Biochemist: The target is adenosylcobinamide kinase from Bacillaceae: MQLVIGGAFSGKRNVVKNRHPGKLAWISAYDGRAVTEWKSCWDENATLVLEGWEKWLEDAIIQENDDEAVRKTLRNHFHYLMKEEQMRGEEVVLVMLEMGRGIVPMDSHYRRVRDLSGWVAQDAASLAREVHYVWHGVSERMK

The starting nanobody, numbered sequentially, is: QVQLQESGGGLVQAGGSLRLSCAASGNTSSLWLMGWYRQAPGKEREFVAAIDKYGDTNYADSVKGRFTISRDNAKNTVYLQMNSLKPEDTAVYYCASSEGAYWGQGTQVTVSS

Computed backbone of the complex, before any changes:
């Protein structure tokens, strides 16, 4: 499992495409897709790409007030994806936005999304085989 | 599917200001991340500014302190306030969403010396 992380419009899509030249099954939260759609949309011999975890996290916090429960739910998703990656012999790529890089008045809801996003990214980075940080269209391997 | 329409481009003297607008319609999930790119003649398209749903912003170093991105979520519109314009800012400016999955047609900005 690989993690590609960086700021908004840092070039994460191009980094994924360049590093994974084979067939891609691209599932994006920005298209209104649910994270669970990979179960029916992961084509044979394709690298699975899951983009927009910050939006899927936002969806989860609407339905759960306990931040640790939200974090555990997403961590369990990562473990399940790792098992499916091994069973299929294909790769999973997680694409995440690095939040909190701007100057914004901090309300409690934004703070909750930002903090959980950071913790979920740390969990993904700990489980991933490779972590790529993307900045200005350039990537650097962090792990 | 989302449609993006830029406006507010034009000719301006160096040191002047312009405000670009990007009106978006369609799938609101695609509006979580909005941004501006620009492309000068003979150059590659380059990042200018981005804003997320919560107003968190990111800027290219070449425009920091001069350009301000903002958004009005009720109108599904993103703005780029461009101050202290230089001839080097001359380009076609593109609105983008969803990490560059969707683009507008672009608006020309020309800065004369």
């Amino acid at each position: 499992m690989q993690l590609v992380i960086g700021g908004a419009f840092s070039g994460k899509r191009n980094v994924v495409k360049n590093r994974h030249p084979g067939k891609l099954a691209w599932i994006s939260a920005y298209d209104g897709r649910a994270v669970t759609e990979w179960k029916s949309c992961w084509d044979e011999n394709a690298t699975l790409v899951l983009e927009g975890w910050e939006k899927w996290l936002e969806d989860a916090i609407i339905q759960e007030n306990d931040d640790e429960a939200v974090r555990k739910t997403l961590r369990n998703h990562f473990h399940y994806l790792m098992k499916e990656e091994q069973m299929r012999g294909e790769e999973v790529v997680l694409v995440m936005l690095e939040m909190g890089r701007g100057i914004v008045p901090m309300d409690s809801h934004y703070r909750r999304v930002r903090d959980l996003s950071g913790w979920v990214a740390q969990d993904a980075a700990s489980l991933a085989r490779e972590v790529h940080y993307v900045w200005h269209g350039v990537s650097e391997r962090m792990k | 599917q989302v449609q993006l329409q830029e406006s507010g481009g034009g000719l301006v003297q160096a040191g002047g200001s312009l405000r670009l607008s990007c009106a978006a319609s369609g799938n609101t999930s695609s509006l979580w991340l909005m941004g501006w790119y620009r492309q000068a003649p003979g150059k590659e398209r380059e990042f200018v500014a981005a804003i997320d749903k919560y107003g968190d912003t990111n800027y290219a170093d070449s425009v920091k302190g001069r350009f301000t991105i903002s958004r009005d979520n009720a109108k599904n519109t993103v703005y780029l306030q461009m101050n202290s314009l230089k001839p080097e800012d001359t380009a076609v400016y593109y609105c983008a969403s969803s990490e560059g999955a969707y683009w507008g047609q672009g608006t020309q900005v020309t800065v004369s010396s």

Structural biologist: All structures and binding outcomes here are computed, not measured.

Biochemist: The first trial pairs G35N in CDR1 with S98L in CDR3. G35 grazes target F9; S98 contacts target R13 and Y30. Is that a predicted upgrade or downgrade?

Structural biologist: A large downgrade, with no reliable binding pose. Either larger side chain may crowd the interface.

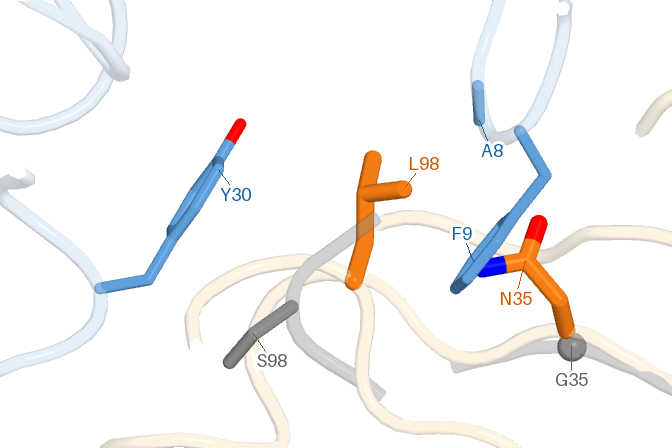
G35N and S98L overlaid on the earlier pose near target A8, F9 and Y30, with old side chains gray, new ones orange and target residues blue. Only one of the repeated predictions is pictured each time, with dashes for its possible hydrogen bonds; some don't hold up in repeat predictions, and the text doesn't count them.

Biochemist: Next are L31G and W32Y in CDR1. L31 has no steady contact; W32 lies against target Y30, E54, K55, L97 and M99 and hydrogen-bonds to E58. Is predicted binding gained or reduced?

Structural biologist: It's essentially unchanged, so neither is kept. Y32 loses target L97 and M99 but retains the other neighbours, suggesting another aromatic can serve.

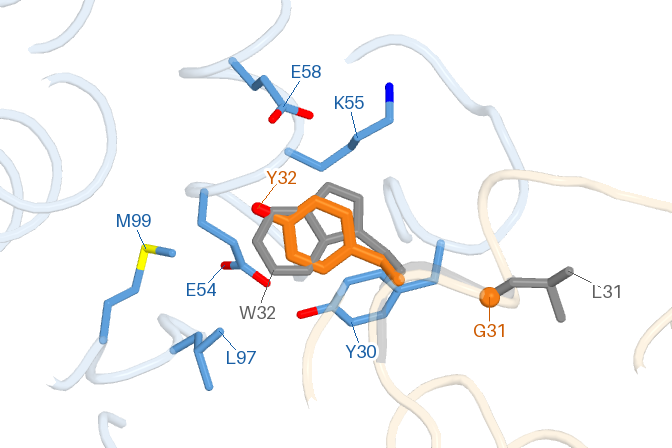
W32Y and L31G, with target Y30, E54, K55 and E58.

Biochemist: T57 in CDR2 has no steady contact, and G100 in CDR3 brushes target F9. What impact is expected from T57S with G100A?

Structural biologist: Positive, and this becomes the current lead. S57 grazes target G102, while A100 packs against target F9. The added methyl may help enclose that ring, though either mutation could be responsible.

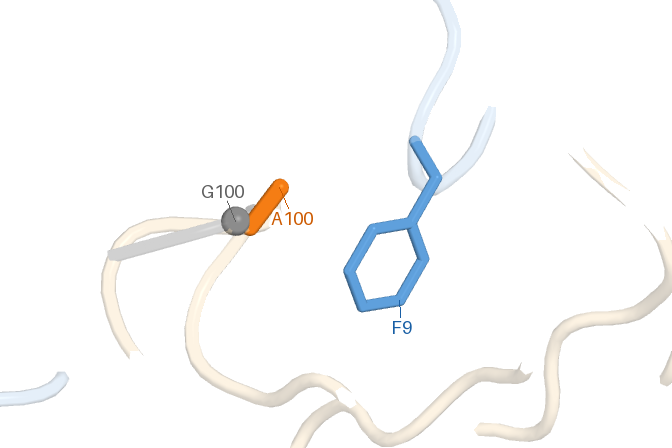
G100A beside target F9.

Biochemist: Now W32G with D56N. Besides W32's broad contact, this changes CDR2's D56, which touches target V104 and hydrogen-bonds to target Y110 and the G100 and G102 backbone. Your verdict: help or hindrance?

Structural biologist: A major predicted hindrance, leaving no dependable pose. Losing the large aromatic surface is the likelier cause.

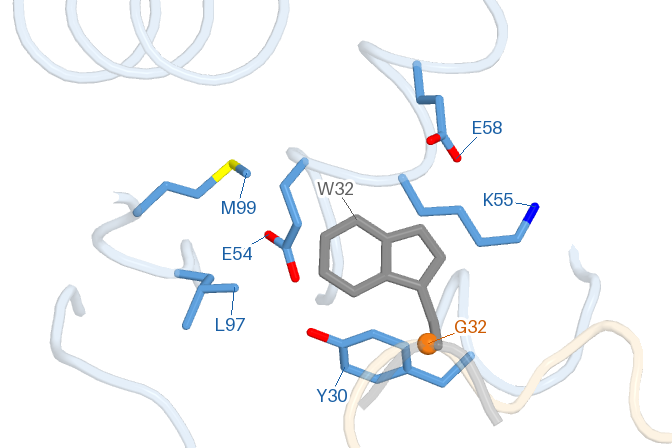
W32G overlaid on the earlier pose, with target Y30, E54, K55 and L97.

Biochemist: M34 in CDR1 skims target F9, and S98 rests on target Y30. Statement: M34D with S98D would impair recognition. True?

Structural biologist: True, and severely, as predicted; no convincing pose emerges. Position 34 usually faces a nanobody's core, where charge is costly, and aspartate may fit poorly at 98.

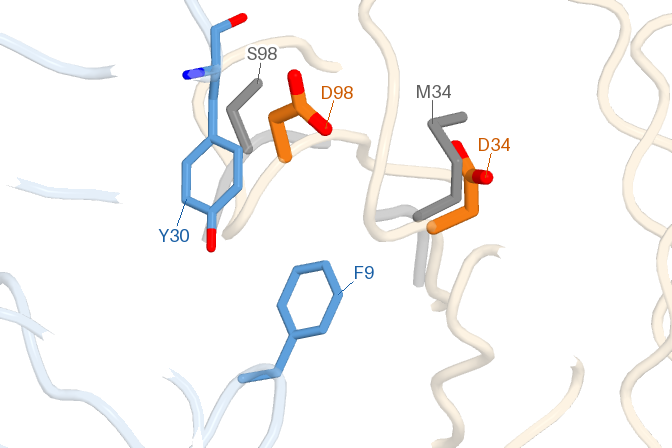
S98D and M34D, with target F9 and Y30.

Biochemist: S29 in CDR1 touches target Y30 and K55; Y59 in CDR2 has no steady contact. With S29K and Y59L, would the binder hold more firmly?

Structural biologist: No, far less firmly in the model. K29 only grazes target K55, and binder S30 and W32 each lose a hydrogen bond. A long, positive side chain beside another lysine may displace the loop.

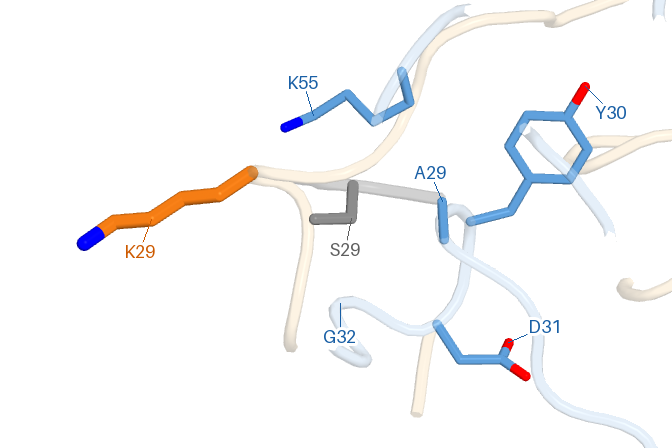
S29K near target Y30 and K55.

Biochemist: L33 in CDR1 contacts target A8, F9 and Y30, and S57 brushes target G102. Are L33P and S57A together an upgrade or a downgrade?

Structural biologist: A steep predicted downgrade. P33 keeps those contacts and adds target L97, but binder N27 and S29 lose theirs, as does position 57. Proline may distort CDR1.

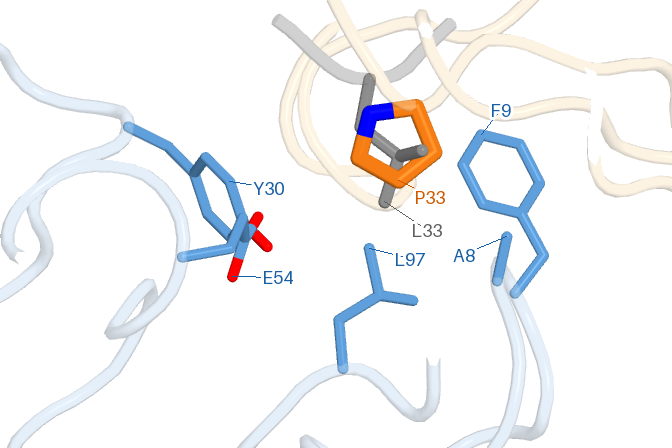
L33P among target A8, F9, Y30 and L97.

Biochemist: D56A removes the group hydrogen-bonding to target G100, G102 and Y110, while S98G trims a side chain touching target Y30. Is binding gained or reduced?

Structural biologist: Gained, by prediction, making this the current lead. A56 still packs against target V104 and Y110; G98 just brushes target R13 and Y30. Perhaps those hydrogen bonds never repaid the cost of burying a charge, or glycine relieves crowding.

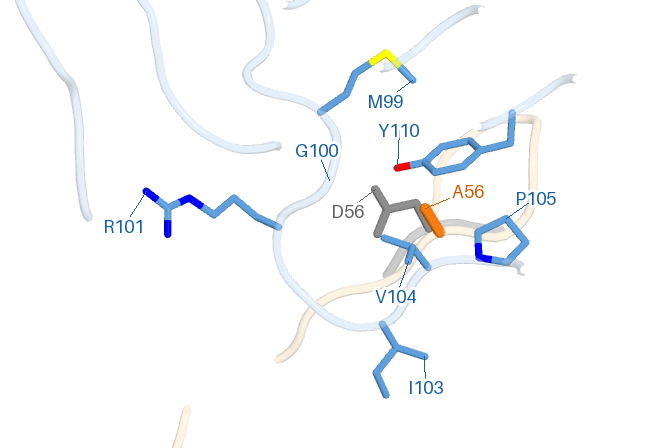
D56A near target G100, V104 and Y110.

Biochemist: Y54 in CDR2 hydrogen-bonds to target E58 and H109 and touches Y110. E99 in CDR3 forms a salt bridge with target K12, bonds to F9's backbone and touches R13 and Y30. How would you describe Y54W with E99R?

Structural biologist: Most likely very negative, with no trustworthy pose predicted. Arginine puts positive charge near target K12 and R13, and tryptophan may be too bulky.

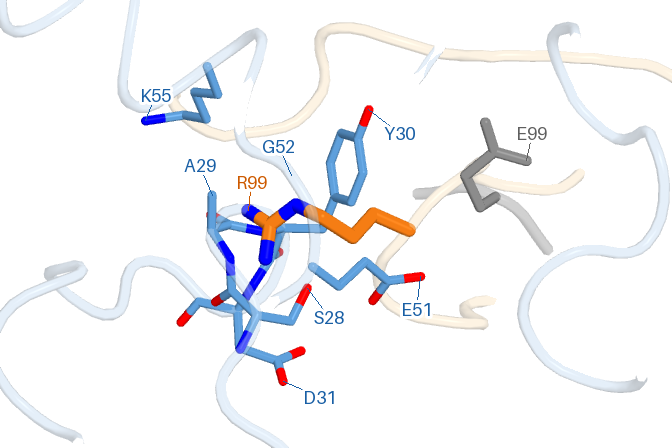
E99R overlaid on the earlier pose, with target Y30, D31 and E51.

Biochemist: G35 lightly touches target F9, as CDR3's A101 does target R13. Do G35Y and A101V help or hinder?

Structural biologist: They hinder greatly in the prediction. V101 packs against target R13, but Y35 still only skims target F9, and binder L33 loses target A8 and F9. Tyrosine's bulk may disturb that packing.

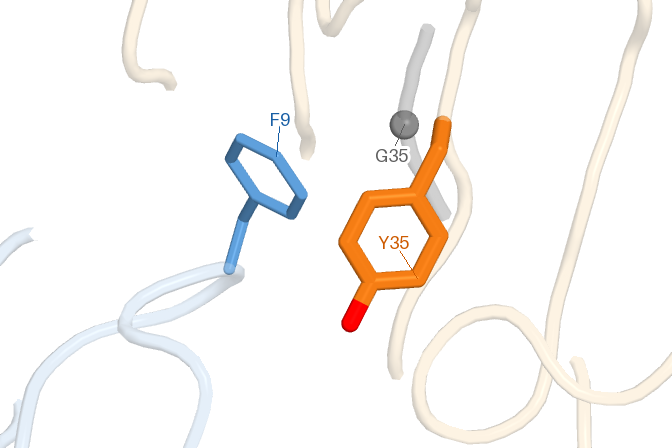
G35Y beside target F9.

Biochemist: Take G35S, next to target F9, with Y54A, removing the ring against target E58, H109 and Y110. This impairs recognition: true?

Structural biologist: True, recognition is predicted to suffer. S35 packs against target F9, but A54 keeps only target Y110, and binder A56 loses its contacts. The missing ring probably supported this patch.

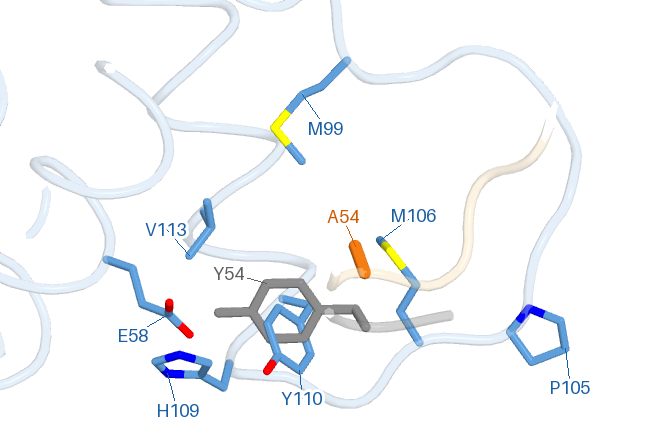
Y54A near target E58, H109 and Y110.

Biochemist: E99 pairs with target K12, and CDR3's Y102 hydrogen-bonds to target D31. Would E99N with Y102D hold more firmly?

Structural biologist: No, the computed hold is much weaker. N99 bonds to target E51 but loses the salt bridge and the bond to target F9, while D102 sits near target D31's like charge. Both changes look electrostatically costly.

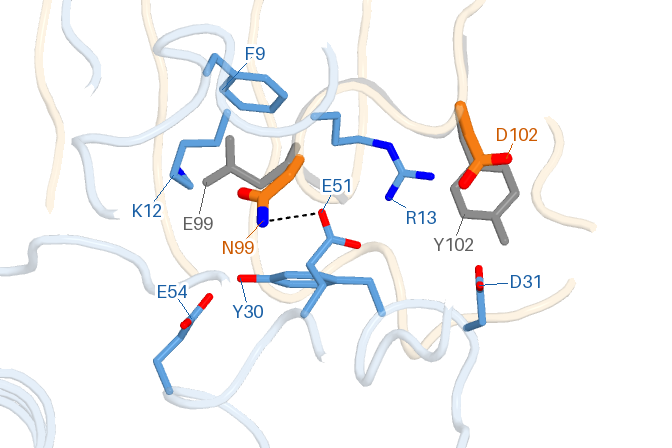
E99N and Y102D, with target K12, D31 and E51.

Biochemist: S29 rests on target Y30, and CDR2's D52 grazes target M99 and Y110. Upgrade or downgrade for S29T with D52T?

Structural biologist: A predicted downgrade. T29 shifts to target G32 and K55, T52 brushes target L97, and binder A56 loses target V104 and Y110. Branched side chains may nudge both loops.

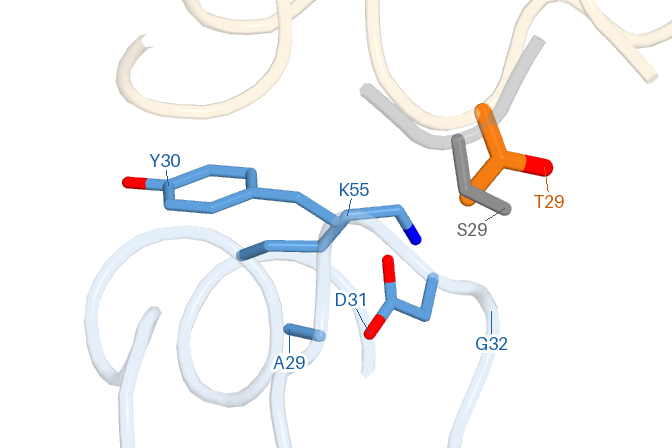
S29T near target Y30, G32 and K55.

Biochemist: S30 in CDR1 shares a backbone hydrogen bond with target Y30, and Y102 bonds to target D31. Do S30D and Y102I gain or reduce binding?

Structural biologist: Predicted binding falls sharply. D30 bonds to target G32's backbone instead and lies against acidic target D31, while I102 has no steady contact. Losing both original bonds plausibly explains it.

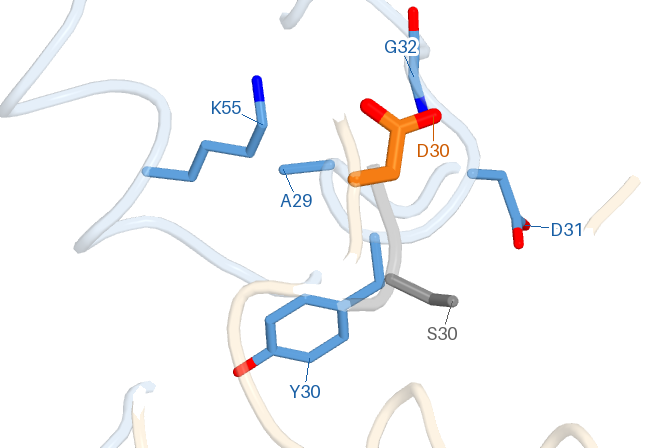
S30D near target Y30, D31 and G32.

Biochemist: Y54F removes the hydroxyl bonding to target E58 and H109, and E99D shortens the partner of target K12. What impact do you expect?

Structural biologist: Positive, most likely, and both are kept. F54 packs against target E58, H109 and Y110 and adds M99 and V113, suggesting the ring matters more than the hydroxyl. D99 retains the salt bridge and the bond to target F9, despite nearing acidic target E51.

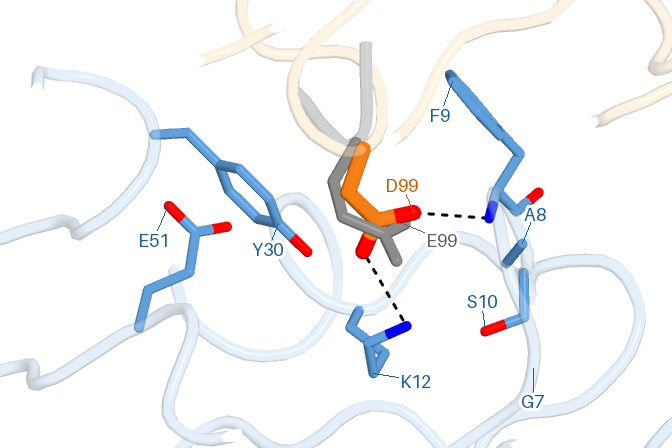
E99D with target F9, K12, Y30 and E51.

Biochemist: Which design is best overall?

Structural biologist: That one, carrying Y54F, D56A, T57S, S98G, E99D and G100A. It is predicted to bind far better than the start: QVQLQESGGGLVQAGGSLRLSCAASGNTSSLWLMGWYRQAPGKEREFVAAIDKFGASNYADSVKGRFTISRDNAKNTVYLQMNSLKPEDTAVYYCASGDAAYWGQGTQVTVSS

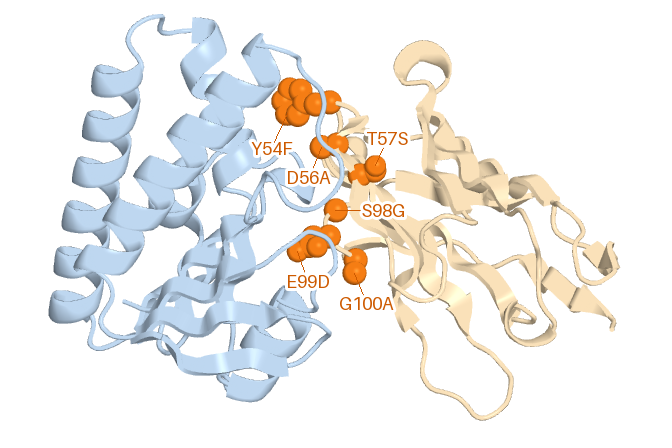
The final complex, with target pale blue, binder pale orange and mutated side chains as orange spheres.

Biochemist: So what does this target want?

Structural biologist: The predictions favor enclosing target F9 with binder L33, Y37, F47 and the alanines at 50, 96 and 100. They favor an aromatic at 32 against target Y30, phenylalanine at 54 and alanine at 56 around target Y110, and an acid at 99 facing target K12. Binder K53 pairs with target E58, and Y102 bonds to target D31. Serines at 29 and 30 and glycines at 35 and 98 suit what appear to be tight spaces.

The predictions discourage bulk at those small positions, proline at 33, stripping either ring at 32 or 54, and like charges beside target K12, K55 or D31. Since the mutations came in pairs, each individual preference remains an inference.